Mutating a minibinder against a STAS/SEC14 domain protein

The target was a STAS/SEC14 domain-containing protein from Colwelliaceae, or possibly a single domain of it.

Target sequence: MGEHGTYSVLLEGELLNINLSGMFNDLATNSLCQLIEAQIESLNGQRFFILLNCIDYQGSTPEAHDISNQHALWLKQQNCVASAIVYKQNFYFNIAKSQQPALSKSKKRKEFFNMQAAKGWLVSLF

Starting minibinder, 63 residues: MMTDPEKVYYFHVEQFKKMKKKFDENGTEEEKEELREDIRQAIDVMKKVGKKDTSGLKELLKN

Co-folded model of the target and the binder:
């Protein structure tokens, strides 16, 4: 059985909680992005915040990075007030930024090394 | 035929090579040490998923 990543997406009011675990291929990344897009579209233009938990994220195939970058371009057109991204290790984040330039250009995004700090920052922007 | 973990491994080796070249040319000692730490963590991750040969990453630590 090949690795392809696991995820959860839960919309709680205005907060979109996304959790990633393992290594992601194109199939899992496409499914994840479609689920996120459906949740955001269900808001009918209402604002939202993103809490993205990458603590257990272990990287992506090149094809998965391409899919994520296209999703990030789509996301920039949505009513996202802020995104908090939680990483355990810098290299996954540095690689993601190099492969997904749409992420590195957003000023509405902050990076954290723990979930409590990330959620605290997002709550401060409510 | 590469498995998905092997695709991730090969891709990380290539990205770390690029970062190492950049830091060897223009990096601070802090940046170089952070890169070495990142490579060590990548080796540990690949071992956890069953990749037995991580010599490509280990070679980057020797230079």
């Amino acid at each position: 059985m090949g690795e392809h990543g696991t995820y959860s997406v839960l919309l709680e009011g205005e907060l979109l909680n996304i959790n990633l675990s393992g290594m992601f291929n194109d199939l899992a990344t496409n499914s994840l992005c479609q689920l996120i897009e459906a949740q955001i579209e269900s808001l009918n233009g209402q604002r939202f915040f993103i809490l993205l938990n990458c603590i257990d994220y272990q990287g992506s195939t090149p094809e998965a990075h391409d899919i994520s970058n296209q999703h990030a371009l789509w996301l920039k057109q949505q009513n996202c007030v802020a995104s908090a991204i939680v990483y355990k290790q810098n290299f996954y984040f540095n690689i993601a930024k190099s492969q997904q330039p749409a992420l590195s250009k957003s000023k509405k995004r902050k990076e954290f090394f723990n979930m409590q700090a990330a959620k605290g920052w997002l709550v401060s922007l409510f | 035929m590469m498995t998905d973990p092997e695709k991730v491994y090969y891709f990380h080796v290539e990205q770390f090579k690029k970062m190492k070249k950049k830091f060897d040319e223009n990096g601070t000692e802090e940046e170089k040490e952070e890169l070495r730490e990142d490579i060590r963590q990548a080796i540990d991750v690949m071992k956890k998923v069953g990749k037995k040969d991580t010599s490509g990453l280990k070679e980057l630590l020797k230079n």

The site on the target combined loops and helices. The loops supplied H4, M23, N25, Q58 through T61, K88 and Q89, and the helices supplied P62, E63, H65, N90, F91, Y92, N94, I95, S98 and Q99.

On the starting binder's first helix, D4, K7 and V8 gathered around target T61, F11 lay against target P62, H65 and Q99, and H12, Q15 and F16 covered target F91, Y92 and I95. On its second helix, D38 and A42 met target F91, Q41 hydrogen-bonded to target Q89, V45 touched target Q58, and M46 and V49 reached target M23.

Every structure and every effect on binding described here was a computational prediction, not a measurement. Each mutant was built on, and compared with, the best design so far, called the working design.

Mutant 1. Here Q to T at position 15 and M to A at position 19 were examined together, and predicted binding was essentially unaffected. On the first helix, Q15 had rested against target I95, which the shorter threonine only grazed. Neither methionine nor alanine at position 19 held a steady contact, so there may have been little to lose there. The starting sequence remained the working design.

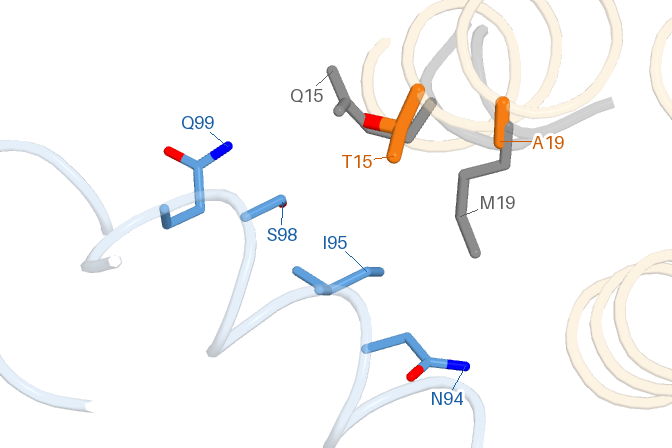
Q to T at position 15 and M to A at position 19, with old side chains in gray, new ones in orange, and target N94, I95, S98 and Q99 in blue. Only one of the repeated predictions is pictured each time, with dashes for its possible hydrogen bonds; some don't hold up in repeat predictions, and the text doesn't count them.

Mutant 2. The variant with D to L at position 38 showed a loss in predicted affinity. D38, on the second helix, had lain against target F91. Leucine might seem a natural partner for an aromatic ring, but the mutant could not be placed reliably on the target, leaving no new contacts to explain the result. It was set aside.

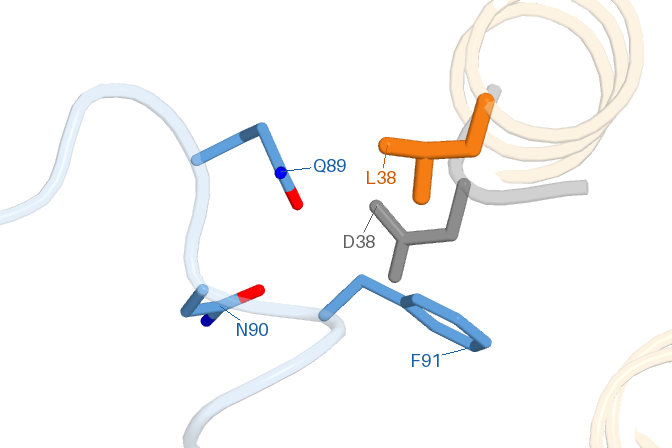
D to L at position 38, with target Q89, N90 and F91.

Mutant 3. V to D at position 8, with Q to V at position 15, was a predicted loss for binding. On the first helix, V8 had nestled against target M23, S60 and T61, and Q15 against target I95. No dependable pose emerged for the mutant. Burying a charge in place of valine was a plausible cost, although the two mutations were not separated. Neither was kept.

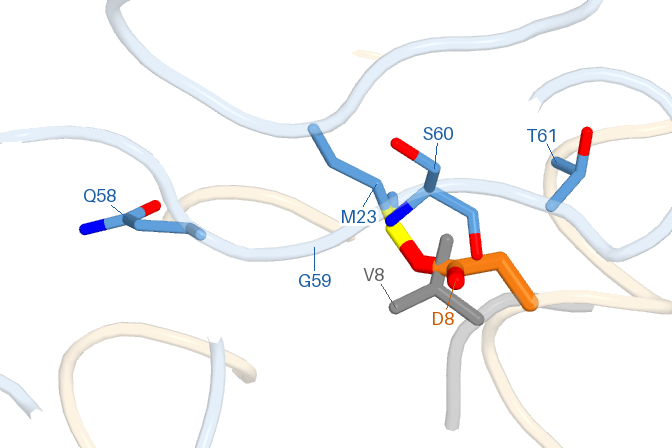
V to D at position 8, with target M23 and Q58 through T61.

Mutant 4. When F to Y at position 11 was examined, modelled binding was enhanced. The ring still lay against target P62 and H65, while the contact with target Q99 became a hydrogen bond. Tyrosine's hydroxyl probably suited this partly polar spot. Elsewhere, binder F16 reached target I95, M19 reached target S98, and E34 hydrogen-bonded to target N90, while some packing lapsed, including binder H12 on target Y92 and M46 on target M23. This became the working design.

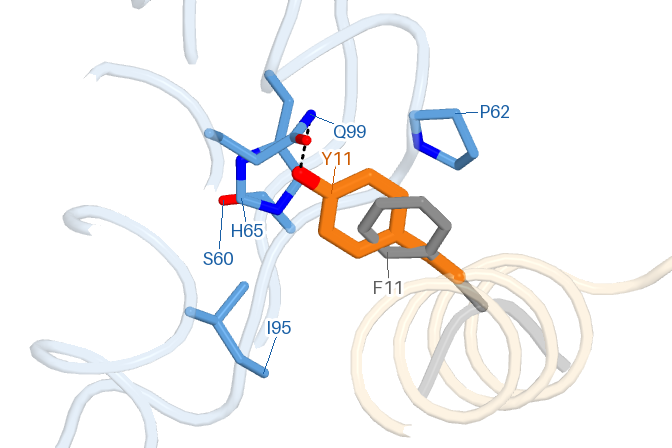
F to Y at position 11, with target P62, H65 and Q99 among the residues drawn.

Mutant 5. The variant with F to Q at position 16 showed a large loss in computed affinity. F16 had reached from the first helix to target F91 and I95, whereas glutamine scarcely brushed F91. Binder M19 also left target S98, and E34 lost a hydrogen bond to target N94. A flexible polar amide was probably a poor cover for this hydrophobic patch. F16 stayed.

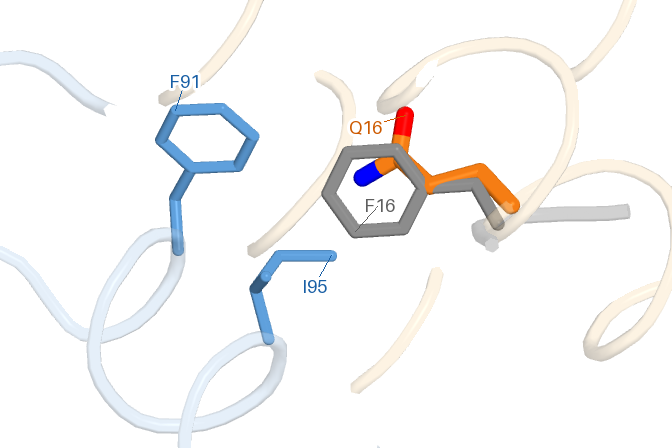
F to Q at position 16, beside target F91 and I95.

Mutant 6. F to W at position 16 was a large predicted loss for binding. Where phenylalanine had fitted against target F91 and I95, tryptophan gave no trustworthy model of the complex. Aromatic character alone was apparently insufficient, and the larger indole may not have fitted. The mutation was dropped.

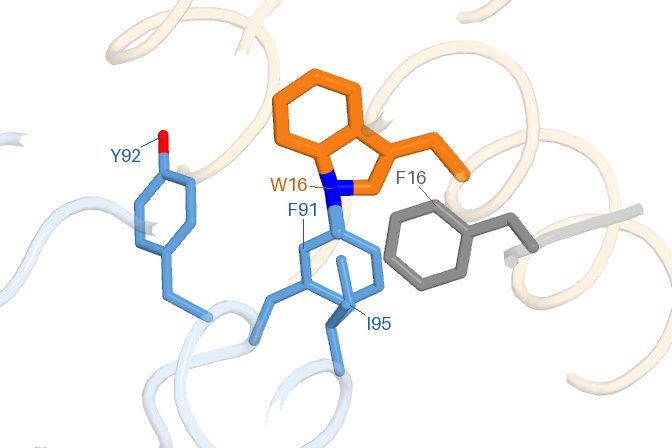
F to W at position 16, with target F91, Y92 and I95.

Mutant 7. Here D to H at position 4 was examined with M to H at position 19, and predicted binding was greatly diminished. At opposite ends of the first helix, D4 had touched target T61 and M19 had touched target S98. The mutant gave up a negative charge and a flexible nonpolar side chain, but its pose was too uncertain to show which mattered. Both mutations were discarded.

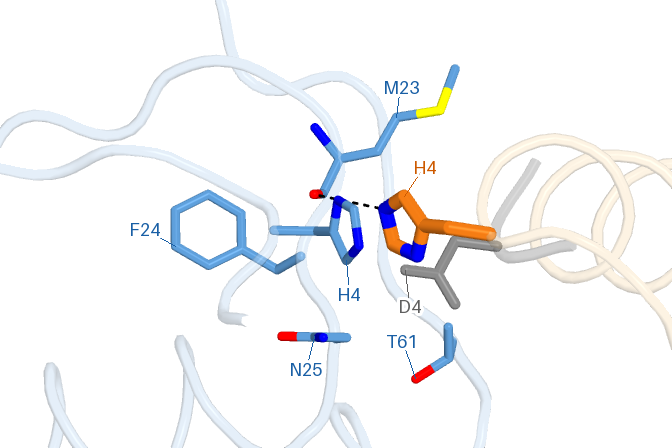
D to H at binder position 4, with the target's own H4, M23, F24, N25 and T61.

Mutant 8. The variant with M to Q at position 19 showed a steep loss in expected affinity. M19 had leaned on target S98, and with glutamine the binder found no reliable placement. The side chains are similar in length, so added polarity may have been the difficulty in this particular background, though no new contacts could confirm that. M19 was retained.

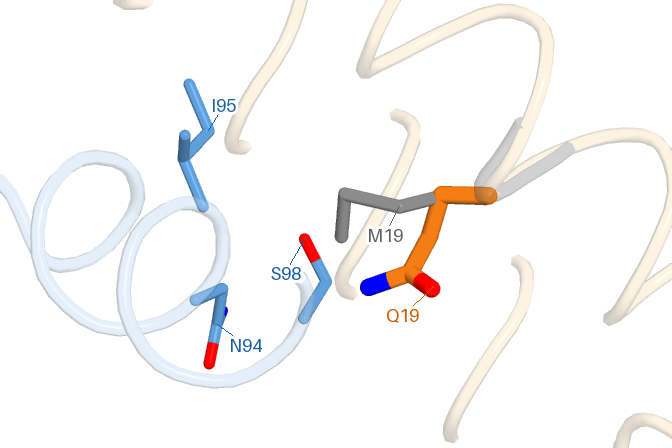
M to Q at position 19, with the mutant laid onto the earlier design's pose beside target N94, I95 and S98.

Mutant 9. P to L at position 5, with V to N at position 49, was a predicted gain for binding. Leucine kept proline's contact with target M23 near the start of the first helix. On the second helix, V49 had touched target M23 and Q58, and asparagine stayed against M23 while hydrogen-bonding to Q58. Either the paired amides or leucine's fit against methionine could have helped, so neither mutation could be credited alone. Both joined Y11 in the working design.

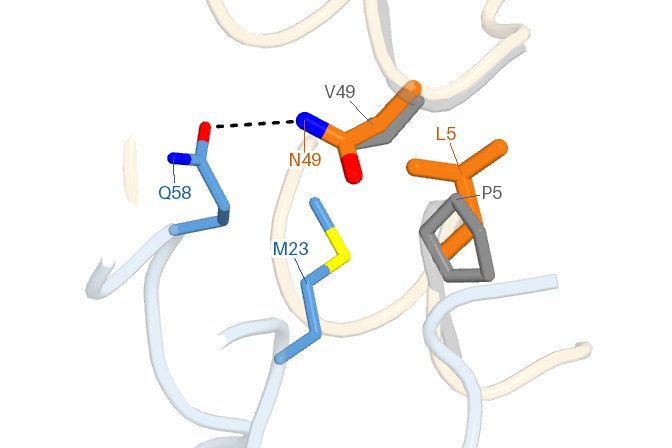
V to N at position 49 and P to L at position 5, with target M23 and Q58.

Mutant 10. M to Q at position 19 was examined again on this new background, and predicted binding was about unchanged. M19 by now lay against target N94, I95 and S98, while glutamine instead touched target F91 and hydrogen-bonded to its backbone. Binder H12 gained a hydrogen bond to target Y92, but F16 left target I95 and E34 lost its bond to target N94. Gains may have offset losses, and the contrast with mutant 8 suggested that a mutation's effect depended on the surrounding sequence. It was not adopted.

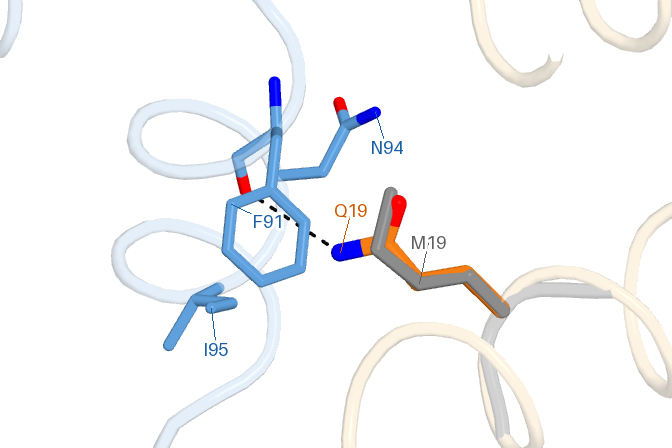
M to Q at position 19, with the old binder laid onto the new pose beside target F91, N94 and I95.

Mutant 11. The variant with F to Y at position 16 showed a loss in modelled affinity. Tyrosine kept the contact with target I95 but gave up target F91, as did binder H12. The same added hydroxyl that had been favored at position 11 seemed to unsettle the packing in this more hydrophobic setting. The working design kept F16.

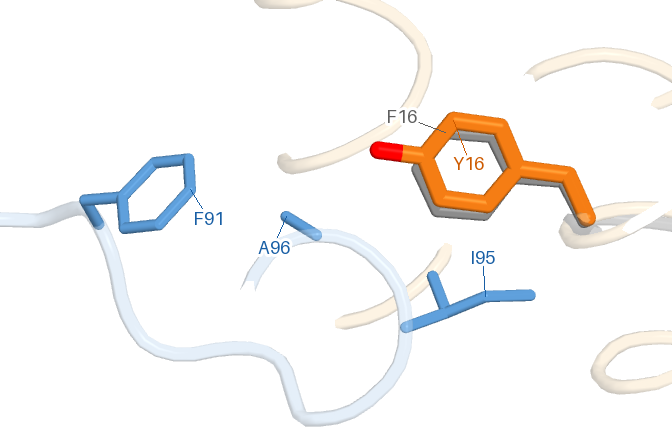
F to Y at position 16, with target F91, I95 and A96.

Mutant 12. K to Y at position 18 was a computed loss for binding. Neither side chain at this first-helix position made a lasting contact with the target. Binder D38 stopped packing against target N94 and D4 picked up target N25, but these indirect changes did not clearly explain the result. Lysine stayed.

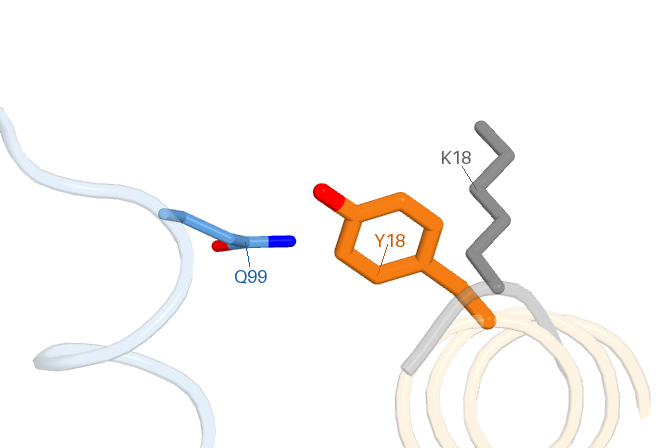
K to Y at position 18, shown with target Q99.

Mutant 13. Here E to V at position 34 was examined, and predicted binding was largely unaffected. E34, on the second helix, had hydrogen-bonded to target N94, which valine hardly reached. Binder K48 also came near the similarly charged target K88. The hydrogen bond from position 34 therefore appeared dispensable, although the mutation was not carried forward.

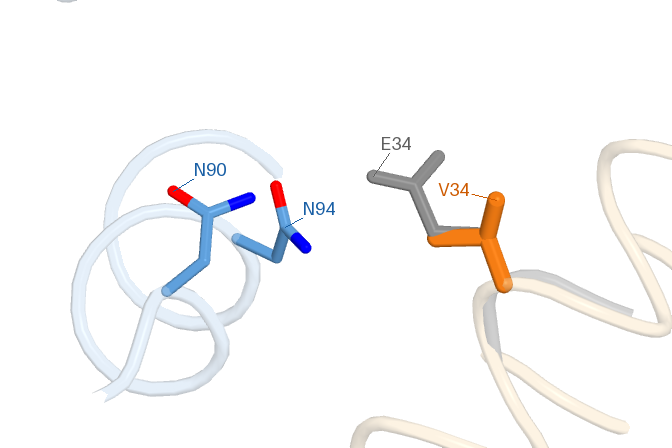
E to V at position 34, with target N90 and N94.

Mutant 14. The variant with Q to E at position 15 and A to W at position 42 showed a loss in predicted affinity. Glutamate gave up target I95 and only skimmed target Q99. A42 had sat against target F91, whereas tryptophan met target Q58 and Y92. Neighboring contacts rearranged, with binder Q41 trading target F91 for a hydrogen bond to target Q89. Either the new charge or the added bulk could have been responsible, and neither was kept.

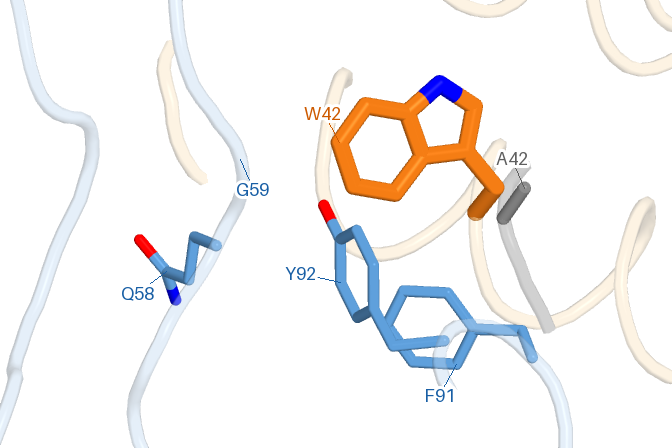
A to W at position 42, with target Q58, G59, F91 and Y92.

Mutant 15. D to L at position 38, repeated on the current working design, was a large predicted loss for binding. D38 had packed against target F91 and N94 and hydrogen-bonded to N94. Leucine touched only target N90, and binder Q41 and A42 both came away from target F91. The branched nonpolar side chain seemed to loosen the second helix's hold on that ring, and it was again rejected.

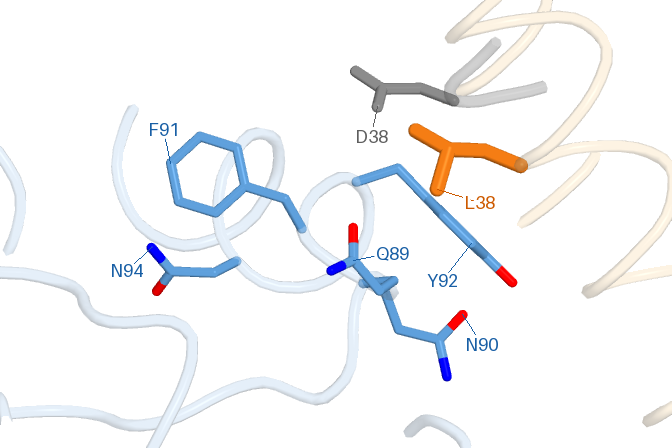
D to L at position 38, with target Q89 through Y92 and N94.

Mutant 16. When V to L at position 8 was examined, computed binding was sharply diminished. V8 had fitted against target M23, G59, S60 and T61. Leucine lost target G59 and the binder's pose shifted, taking D4 and K7 off target T61 and L5 off target M23. Binder D4 also moved near the negatively charged target D26. The loop probably left too little room for an extra carbon. V8 remained.

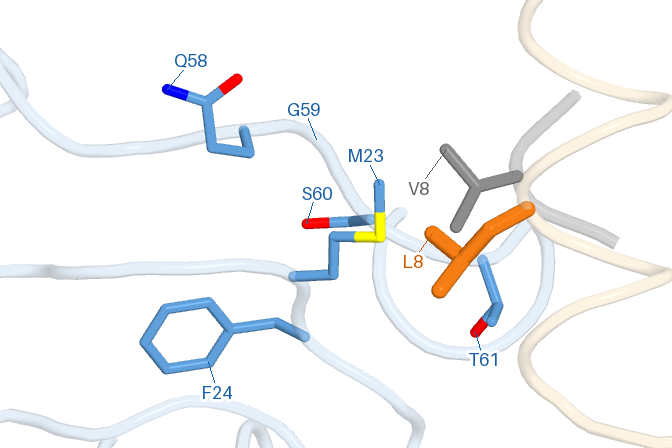
V to L at position 8, with target M23, F24 and Q58 through T61.

Mutant 17. The variant with D to M at position 38 showed a loss in expected affinity. Methionine preserved the packing against target F91 and N94 but not the hydrogen bond to N94, and binder E34 lost its bond to that residue too. Together with the leucine mutants, this suggested that nonpolar packing could not replace the short, polar aspartate, which was kept.

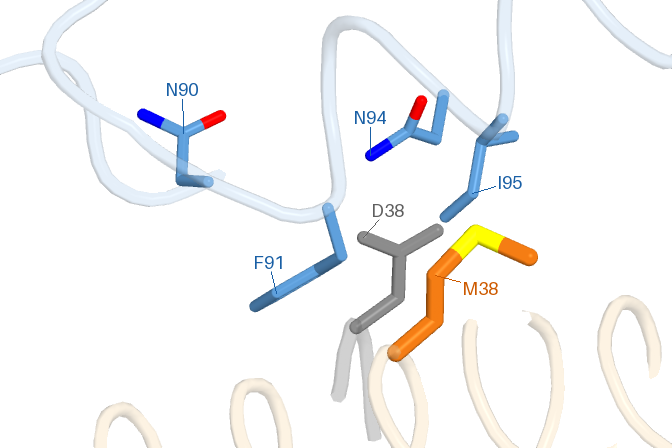
D to M at position 38, with target N90, F91, N94 and I95.

Mutant 18. Q to G at position 15 was a heavy predicted loss for binding. Q15 had rested on target I95, while glycine made only glancing contact with target I95 and Q99. Packing of binder M19 on target S98 and D38 on target N94 also disappeared. Since threonine had been tolerated in mutant 1 with little contact, glycine's tendency to destabilize helices may have mattered more than the lost packing. Q15 stayed.

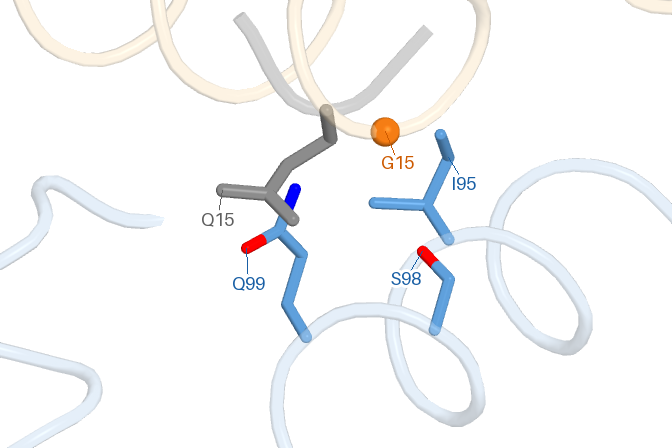
Q to G at position 15, with target I95, S98 and Q99.

Mutant 19. Here H to F at position 12 was examined, and predicted binding was enhanced. H12, on the first helix, had touched only target F91, whereas phenylalanine lay against target F91, Y92 and I95. A fully nonpolar ring probably matched this hydrophobic cluster better than the polar imidazole did. The gain came even though binder K48 approached the like charge of target K88. The mutation entered the working design.

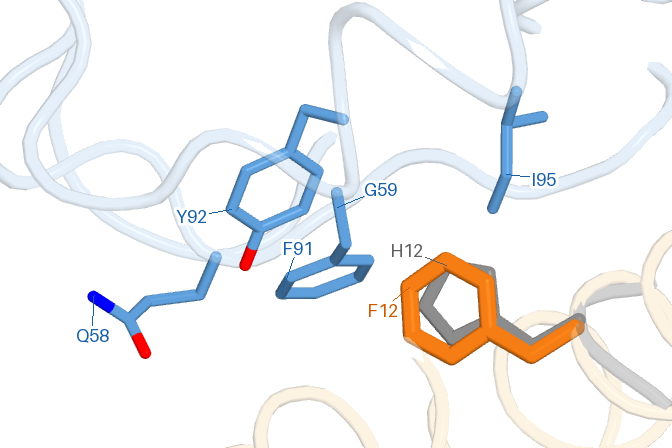
H to F at position 12, with target Q58, G59, F91, Y92 and I95.

Mutant 19 was the best design overall and was predicted to bind far better than the start. It carried P to L at position 5, F to Y at position 11, H to F at position 12 and V to N at position 49.

Final sequence: MMTDLEKVYYYFVEQFKKMKKKFDENGTEEEKEELREDIRQAIDVMKKNGKKDTSGLKELLKN

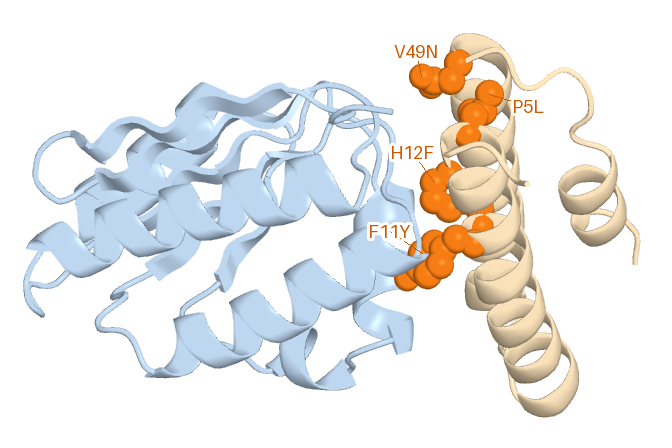
The whole final complex, with the target in pale blue, the binder in pale orange, and side chains that differ from the start as orange spheres.

The predictions favored a hydrophobic center built around target F91, Y92 and I95, covered by phenylalanines at binder positions 12 and 16. Binder Q41, A42 and V45 flanked target F91 from the second helix, and position 38 favored aspartate, which touched that ring while hydrogen-bonding to target N94. Against the target's M23 and G59 through T61, position 8 favored a compact valine.

Toward the edges, the predictions favored side chains that combined packing with a polar group. Tyrosine suited position 11, against target P62 and H65, although in the final model the hydrogen bond to target Q99 came from binder Q15. N49, bonded to target Q58, was favored as a pair with L5 against target M23. Position 34 tolerated valine, while methionine was the safest choice at position 19, where replacements depended on context.

The predictions argued against glutamine, tyrosine or tryptophan at position 16, leucine at position 8, leucine or methionine at position 38, glycine at position 15 and, for unclear reasons, tyrosine at position 18. Overall, they favored nonpolar side chains of closely matched size at the center and hydrogen-bonding partners for the target's amides around it.